Swapping residues in a minibinder against a regulator of ribonuclease activity B domain protein

The target is the regulator of ribonuclease activity B domain-containing protein from Alphaproteobacteria.

Target sequence: MSDLPFDPDRLAEELAADADVVRALRDNGDVPAIVRPVDAHFVGEPATIAQLEGEVEALGWTIVEVNLEEDGYVTLSLQREQTTTDEALRTLTEDALRIEAAYDVSYDGWGTVAESGEAG

Starting binder: SRAERIIRELRELAAANGLRSEITRYEDGPRPFLVVRVERLEEDGAVRELVGVAPPGALRWILDVVRRLVARR

Backbone model:
């Protein structure tokens, strides 16, 4: 059982945003039980992101992109294998908000590719 | 804008590979996001190659996913 060291209002806000993205996935044929790469994105100051970069694999993530933006902020894109079931996405969102709170970064949402189960 | 350039690059990449692409923006909710659809046109209809969802700030990531898709074909 994990502690929840993040703002409950932040969670409610992000879960509402998740519902919109989930509707789009389902409307586009996504089969939620299929395991696929799911990405979470974080924005922060270079030093702040660098600290997070050093710890994310221990937290269960793979780094897939680090992008220095022209405004001087860094976008860090993390990936892990999971489903898009409501339960799995709630856990992803809670984990992302723990990162946001612990590292003083801004969680910028999640993304993935819809999985229909058809041979590609 | 930067987002417009990336969208144009994604459309050009899809077109160069015989694919149709469509990007829909959803900005009315608490967090804006994009839906990217990539399809191959065949005689009996479109065949879905990829549907991705992403925040607007991660649009380059989606382009990179499409690049990998077309490189494997």
């Amino acid at each position: 059982m994990s502690d929840l060291p993040f703002d409950p209002d932040r969670l409610a806000e992000e879960l509402a945003a998740d519902a919109d993205v989930v509707r789009a996935l389902r409307d586009n044929g996504d089969v939620p039980a299929i395991v696929r790469p799911v990405d979470a994105h974080f924005v922060g100051e270079p030093a702040t992101i660098a600290q997070l970069e050093g710890e994310v694999e221990a937290l269960g993530w793979t780094i897939v992109e680090v992008n220095l933006e022209e405004d001087g902020y860094v976008t860090l894109s993390l990936q892990r294998e999971q489903t898009t079931t409501d339960e799995a996405l709630r856990t992803l969102t809670e984990d992302a908000l723990r990162i946001e709170a612990a590292y003083d970064v801004s969680y910028d949402g999640w993304g993935t590719v819809a999985e229909s189960g058809e041979a590609g | 804008s930067r987002a417009e350039r990336i969208i144009r690059e994604l459309r050009e990449l899809a077109a160069a590979n015989g694919l149709r692409s469509e990007i829909t923006r959803y900005e009315d909710g608490p967090r804006p996001f994009l839906v990217v659809r990539v399809e191959r046109l065949e005689e009996d209809g479109a065949v879905r190659e990829l549907v991705g969802v992403a925040p607007p700030g991660a649009l380059r990531w989606i382009l990179d996913v499409v690049r990998r898709l077309v490189a494997r074909r």

All structures and effects here are model predictions, and none has been tested at the bench.

Mutant 1. The binder swaps are R48→S/P55→M/G57→Y/V65→F, with the starting design as the reference. P55 rests on target H41, G109 and W110, and V65 on target V113, while R48 grazes target N28 and G57 has no lasting contact. Predicted consequence: weakened binding. M55 trades H41 for target A17 and a backbone hydrogen bond to W110, Y57 reaches target D108, and binder V53 comes off target T112. The new contacts apparently don't compensate, though no single swap can be blamed.

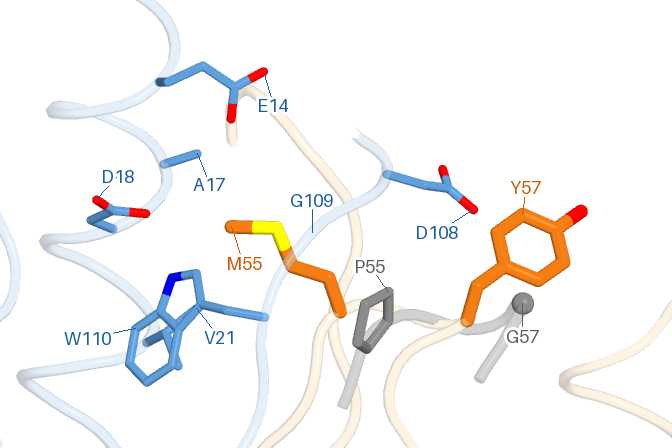
P55→M and G57→Y near target A17, D108, G109 and W110, with old side chains gray, new ones orange and target residues blue. The close-ups each come from a single predicted structure, whose polar contacts are dashed; the description keeps to bonds found in a majority of the models.

Mutant 2. P55→I alone replaces the loop proline lying against target H41, G109 and W110. Basically, the swap pushes predicted binding downward. I55 touches target V21 and G109 but leaves H41 and W110, and binder V53 again loses target T112. Proline restricts the backbone, so it may be positioning both this loop and the strand before it.

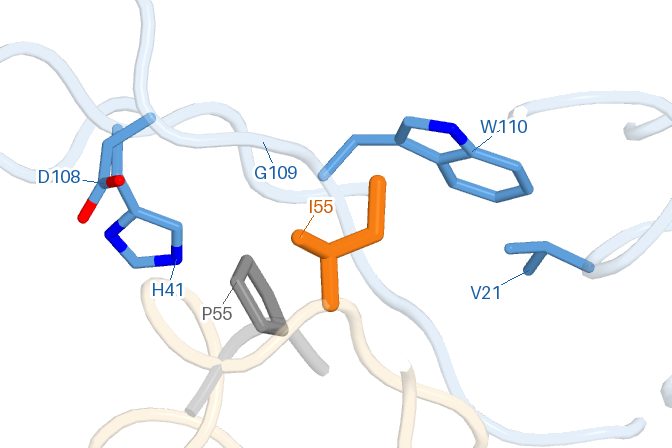
P55→I with target V21, H41, G109 and W110.

Mutant 3. In R31→H/V51→I, the arginine starts out salt-bridged to target E14 and D108 and hydrogen-bonded to the target backbone at Y107 and D108. V51 sits against target N28 and A114. Checked in silico, the pair looks like a binder downgrade. H31 manages a hydrogen bond to E14 and contact with target A17, while I51 keeps its backbone bond to A114 but stops packing there. A short, mostly neutral histidine is probably a poor substitute between those acids.

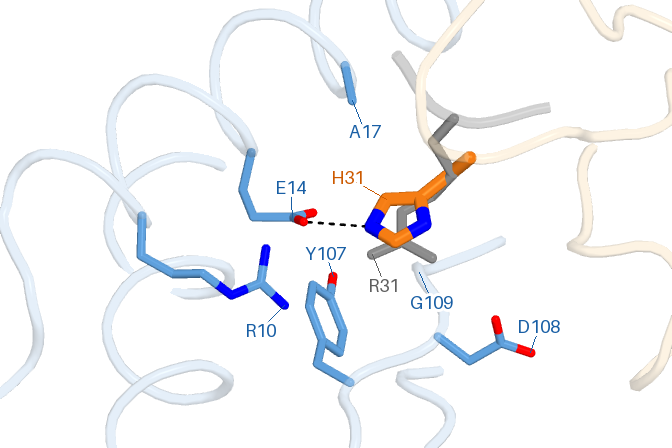
R31→H with target E14, A17, Y107 and D108.

Mutant 4. Next is R2→Y/P30→R/V53→Y/P55→T. R2 pairs with target E69, P30 lies on target A16 and A17, and P55 on the patch around target W110. V53 nestles against target V21, L25, G111 and T112, bonding backbone to backbone with T112. Relative to the reference, this mutant is expected to bind far worse. The binder shifts, Y2 and R30 do little, and T55 bonds to the target's D108 backbone instead. Y53 turns toward target A24 and N28 and abandons T112, so its ring may be too big for the valine's spot.

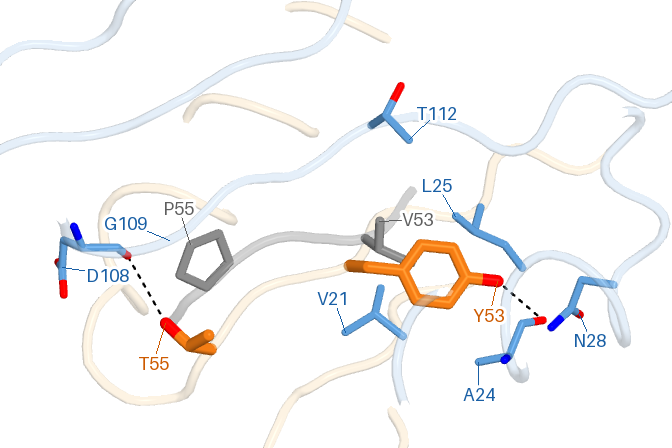
V53→Y and P55→T with target V21, A24, L25, N28, D108 and T112.

Mutant 5. R2→K/R60→Y changes one binder arginine that pairs with target E69 and another that only brushes target E65. Once these are introduced, the modelled interaction persists essentially unaltered. K2 preserves the salt bridge, as lysine readily can, and Y60 lies against target E65 and N67. That extra contact brings no evident benefit, and the reference stays.

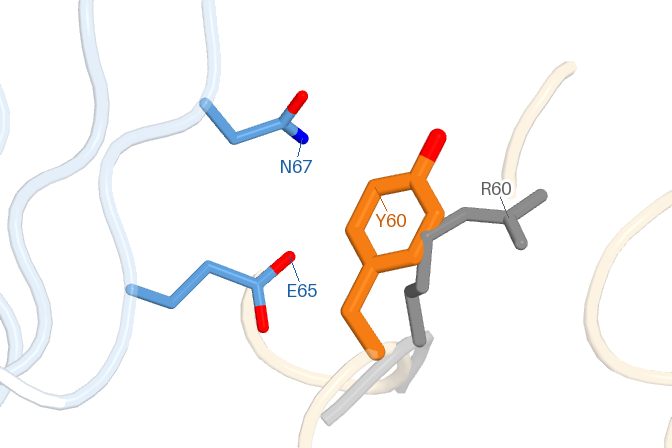
R60→Y with target E65 and N67.

Mutant 6. The swaps are P30→A/F33→L/V35→M/R60→Q. P30 covers target A16 and A17, and F33 covers target D20, V21 and A24, whereas V35 and R60 hardly reach the target. Computed consequence: weakened binding. A30 keeps its neighbours and adds a backbone bond to D20, but L33 falls short of A24, and binder V53 and P55 lose target T112 and G109, respectively. A floppier loop and thinner coverage of the target helix could both contribute.

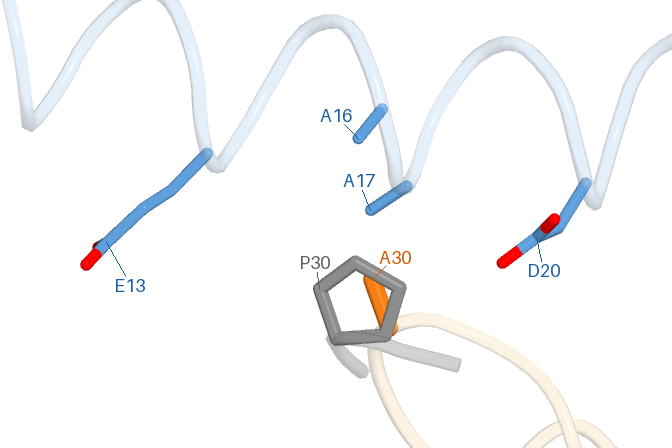
P30→A with target A16, A17 and D20.

Mutant 7. G57→S/A58→L alters the loop before the binder's second helix, where G57 makes no regular contact and A58 touches only target H41. Basically, the pair pushes predicted binding upward, and this becomes the reference. L58 spreads over target D39, H41 and W110, while S57 meets H41 and hydrogen-bonds to target D108. Leucine plausibly fills space that alanine leaves empty on the target's sheet, but the serine could be helping too.

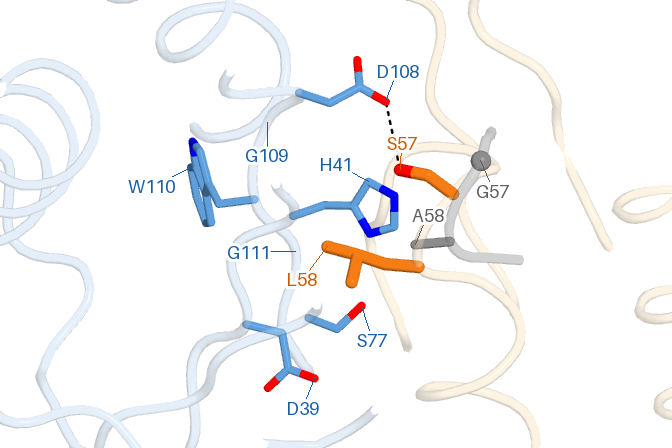
G57→S and A58→L with target D39, H41, D108 and W110.

Mutant 8. In R31→K/F33→L/L50→Y/I62→E, R31 bridges target E14 and D108, F33 lies along target D20, V21 and A24, L50 touches target V113, and I62 skims target T112. Checked computationally, this looks like a major downgrade. K31 retains the E14 salt bridge but reaches D108 only through its backbone, and L33 again misses A24. Y50 stays on V113, while E62 has no stable partner. Lysine may be unable to span the acids as arginine does, although the other swaps confound that reading.

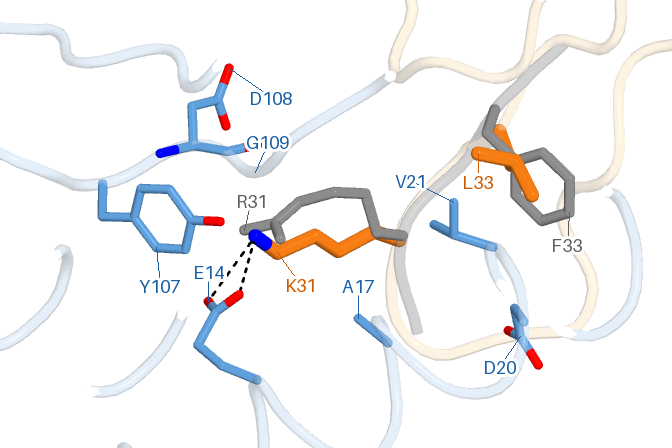
R31→K and F33→L with target E14, D20, V21 and D108.

Mutant 9. A54→Y enlarges a binder strand residue that just grazes target W110 and G111. Relative to the reference, it is predicted to bind worse. Y54 hydrogen-bonds to target D39 and packs against G111 and T112, but binder W61 loses T112 and binder R60 loses target E65. The ring seems to gain its contacts by crowding the binder's own helix.

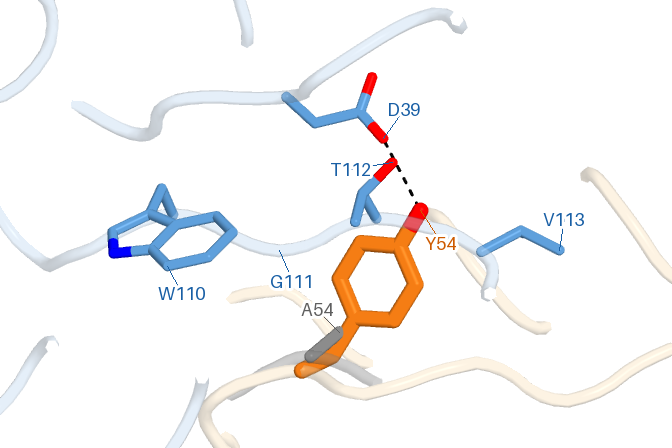
A54→Y with target D39, G111 and T112.

Mutant 10. P30→N replaces the proline sitting on target A16 and A17. Once it is introduced, the predicted interaction weakens. N30 keeps that packing and adds hydrogen bonds to target D20 and the A16 backbone, yet binder R31 slips off its packing on target D108 and G109, and binder P55 leaves target W110. Exposed hydrogen bonds compete with water, so they may be worth less than the proline's hold on loop shape.

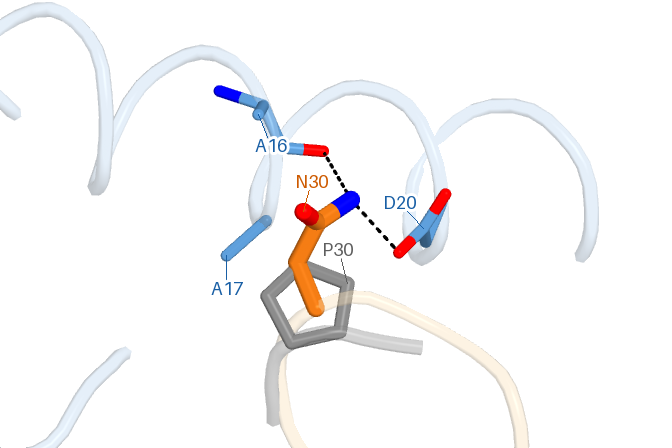
P30→N with target A16, A17 and D20.

Mutant 11. P30→V/R60→K swaps that same proline on target A16 and A17, plus the arginine now resting against target E65. Modelled consequence: weakened binding. V30 keeps both alanines and K60 forms a salt bridge with E65, but binder R31 again stops packing on target D108 and G109, and binder L58 loses target D39. With alanine and asparagine also appearing in mutants predicted to be weaker, proline's rigidity may matter more at position 30 than greasiness does.

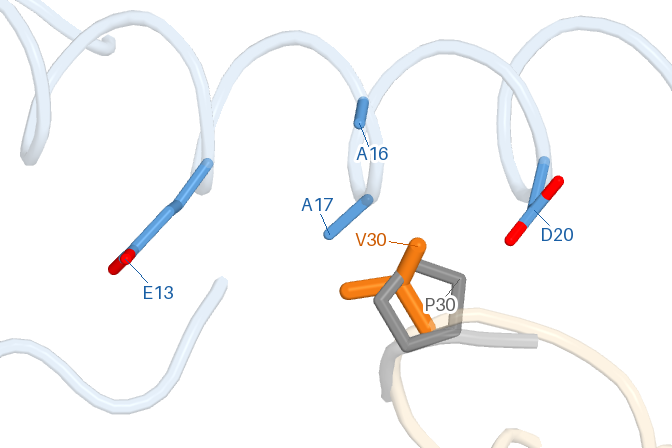
P30→V with target A16, A17 and D20.

Mutant 12. P55→E puts an acid in place of the proline that, in the current reference, leans on target W110. Basically, this pushes computed binding sharply downward. E55 only brushes target D108, and packing is lost between binder R31 and target D108 and G109, and between binder V51 and target A114. Losing proline is already unfavorable in the model, and repulsion from D108 likely adds to the cost.

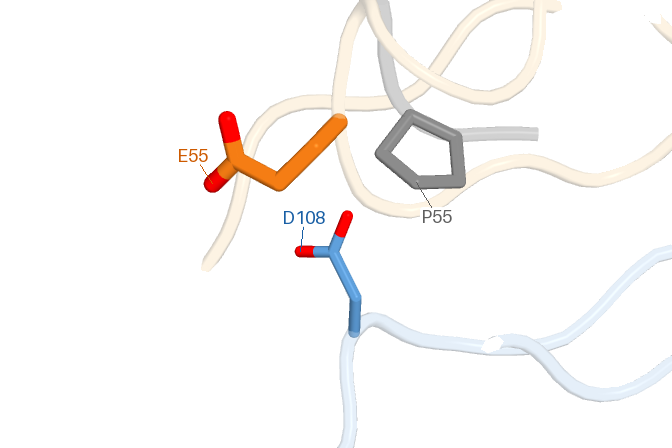
P55→E with target D108, the old binder laid onto the new pose.

Mutant 13. The set is R2→E/L50→F/G52→E/P55→E. R2 currently pairs with target E65, L50 touches target V113, G52 skims target T112 and V113, and P55 leans on target W110. Checked in silico, it looks like a severe downgrade. The pose moves, taking F50 to target A24, L25, N28 and A114 and E52 to target V21, while E2 and E55 have no consistent partners. Added negative charge presumably suits this acidic target badly, though P55→E is very costly even alone.

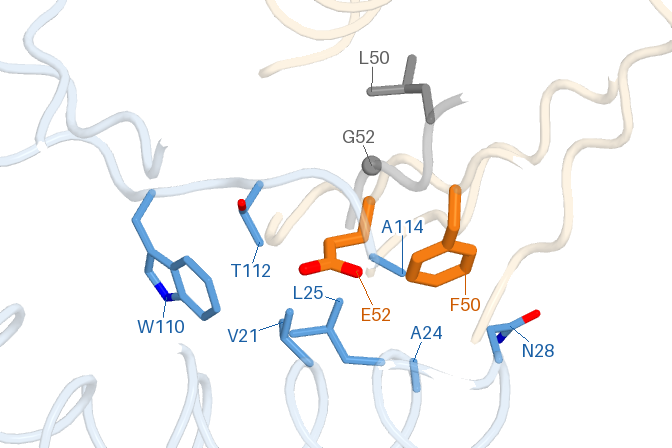
L50→F and G52→E with target V21, A24, L25, N28 and A114, the old binder laid onto the new pose.

Mutant 14. L58→F tries a ring where leucine covers target D39, H41 and W110. Relative to the reference, it is expected to bind about the same, so leucine stays. F58 adds target A40 and G109, while binder R31 stops packing on target D108 and G109 and binder L50 leaves target V113. The site seems to accept either hydrophobe, with gains and losses roughly cancelling.

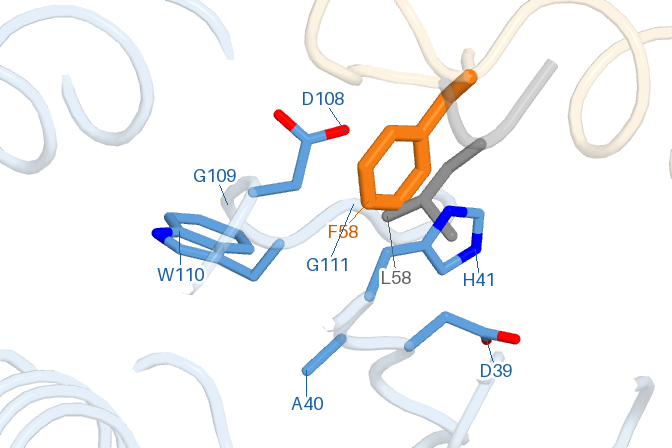
L58→F with target D39, A40, H41, G109 and W110.

Mutant 15. R31→N/R37→F/R48→H/R60→Y replaces binder arginines throughout. R31 bridges target E14 and D108, R37 and R48 hydrogen-bond to target N28, and R60 lies on target E65. Once these swaps are introduced, the modelled interaction weakens greatly. N31 touches only target A17, F37 meets N28 without a hydrogen bond, H48 loses its hold, and Y60 stays on E65. The missing R31 salt bridges are a likely cause, along with the overall drop in positive charge.

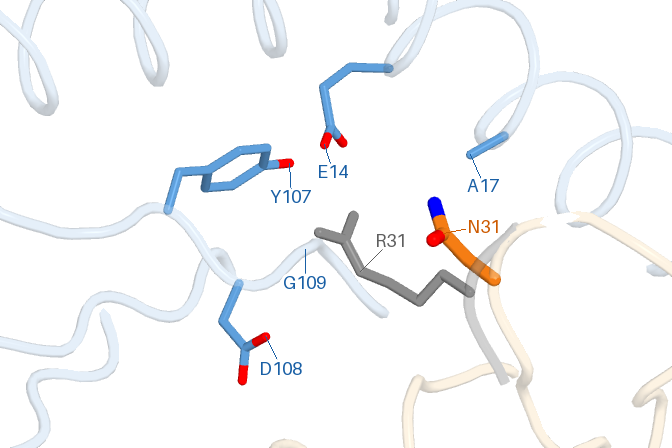
R31→N with target E14, A17 and D108.

Mutant 16. W61→R changes a binder helix residue that hydrogen-bonds to target D39 and packs on D39, T112 and V113. Predicted consequence: strengthened binding, which makes this the reference. R61 lies along target D39, V64 and E65 and forms a salt bridge with E65, which binder R60 stops packing against. A long cation apparently suits this acidic stretch better than a bulky aromatic does.

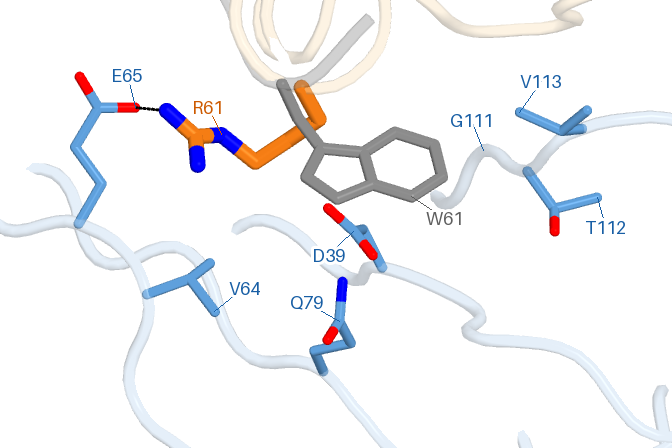
W61→R with target D39, V64, E65 and T112.

Mutant 17. L50→V/L58→P shortens the leucine on target V113 and the one on target D39, H41 and W110. Basically, the pair pushes expected binding steeply downward. V50 scarcely reaches V113, and P58 keeps only H41. Binder S57 also loses target H41 and D108, and binder R61 its salt bridge with target E65. Besides covering less surface, proline may distort the turn into the binder's second helix.

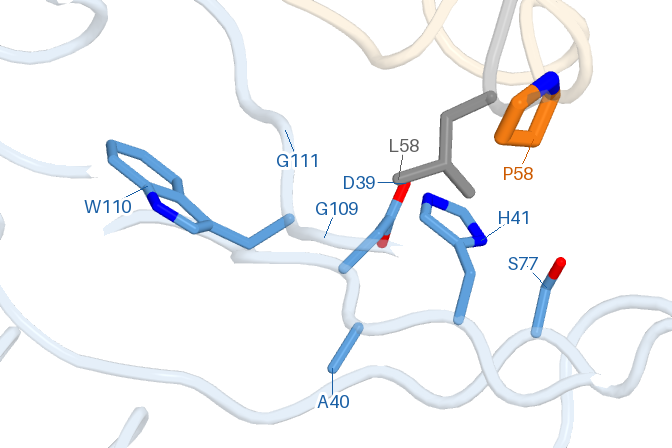
L58→P with target D39, H41 and W110.

Mutant 18. In E42→D/E43→D/R48→T/S57→G, neither glutamate has a steady target contact. R48 hydrogen-bonds to the backbone of target N28, and S57 touches target H41 and bonds to target D108. Checked computationally, this looks like a binder upgrade, and it becomes the reference. D42, D43 and T48 have no lasting contacts and G57 hardly any, although binder R31 regains its bond to the target's Y107 backbone and binder V53 its packing on target T112. The swapped residues' own contacts don't explain the gain. Serine at 57 does appear dispensable, hinting that leucine mattered more in mutant 7.

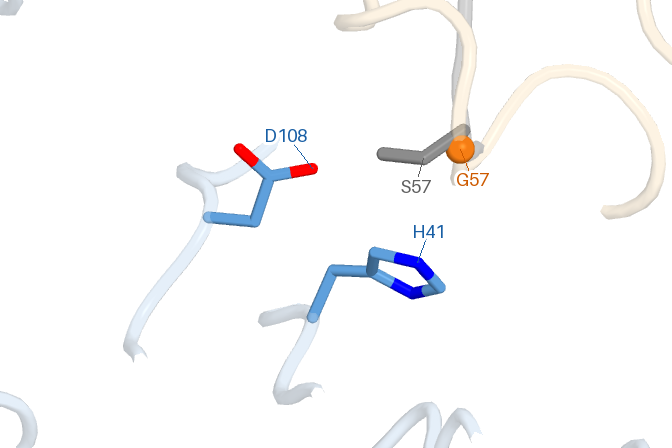
S57→G with target H41 and D108.

The best design overall is mutant 18, which carries E42→D/E43→D/R48→T/A58→L/W61→R. It is predicted to bind far better than the starting binder, with a confidently modelled interface.

Final binder: SRAERIIRELRELAAANGLRSEITRYEDGPRPFLVVRVERLDDDGAVTELVGVAPPGLLRRILDVVRRLVARR

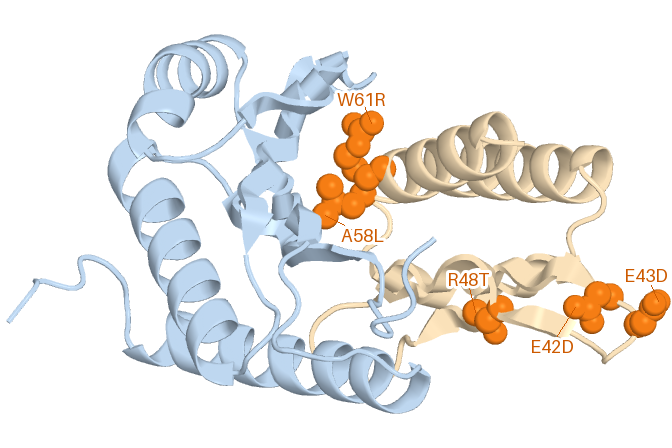
The final complex, with the target pale blue, the binder pale orange and side chains that differ from the start as orange spheres.

For this target, the predictions favor a binder strand that pairs backbone to backbone with target T112 and A114 through binder V53 and V51, respectively. Compact side chains seem to suit that strand, with binder A54 staying small. Binder F33 covers the target helix at D20, V21 and A24, binder R37 hydrogen-bonds to target N28, and binder V65 rests on target V113. Binder position 58 wants a sizeable hydrophobe, leucine or phenylalanine, against target D39, H41 and W110.

The model also favors arginine at binder 31, between target E14 and D108, and at binder 61, beside target D39 and E65. Every mutant replacing R31 is predicted to bind worse, though always with other swaps present. Proline is preferred at binder 30 and 55, probably for loop shape. The predictions argue against an acid near target D108, tyrosine at binder 54 and probably 53, proline at 58, and extra contacts that come at the price of dislodging established ones.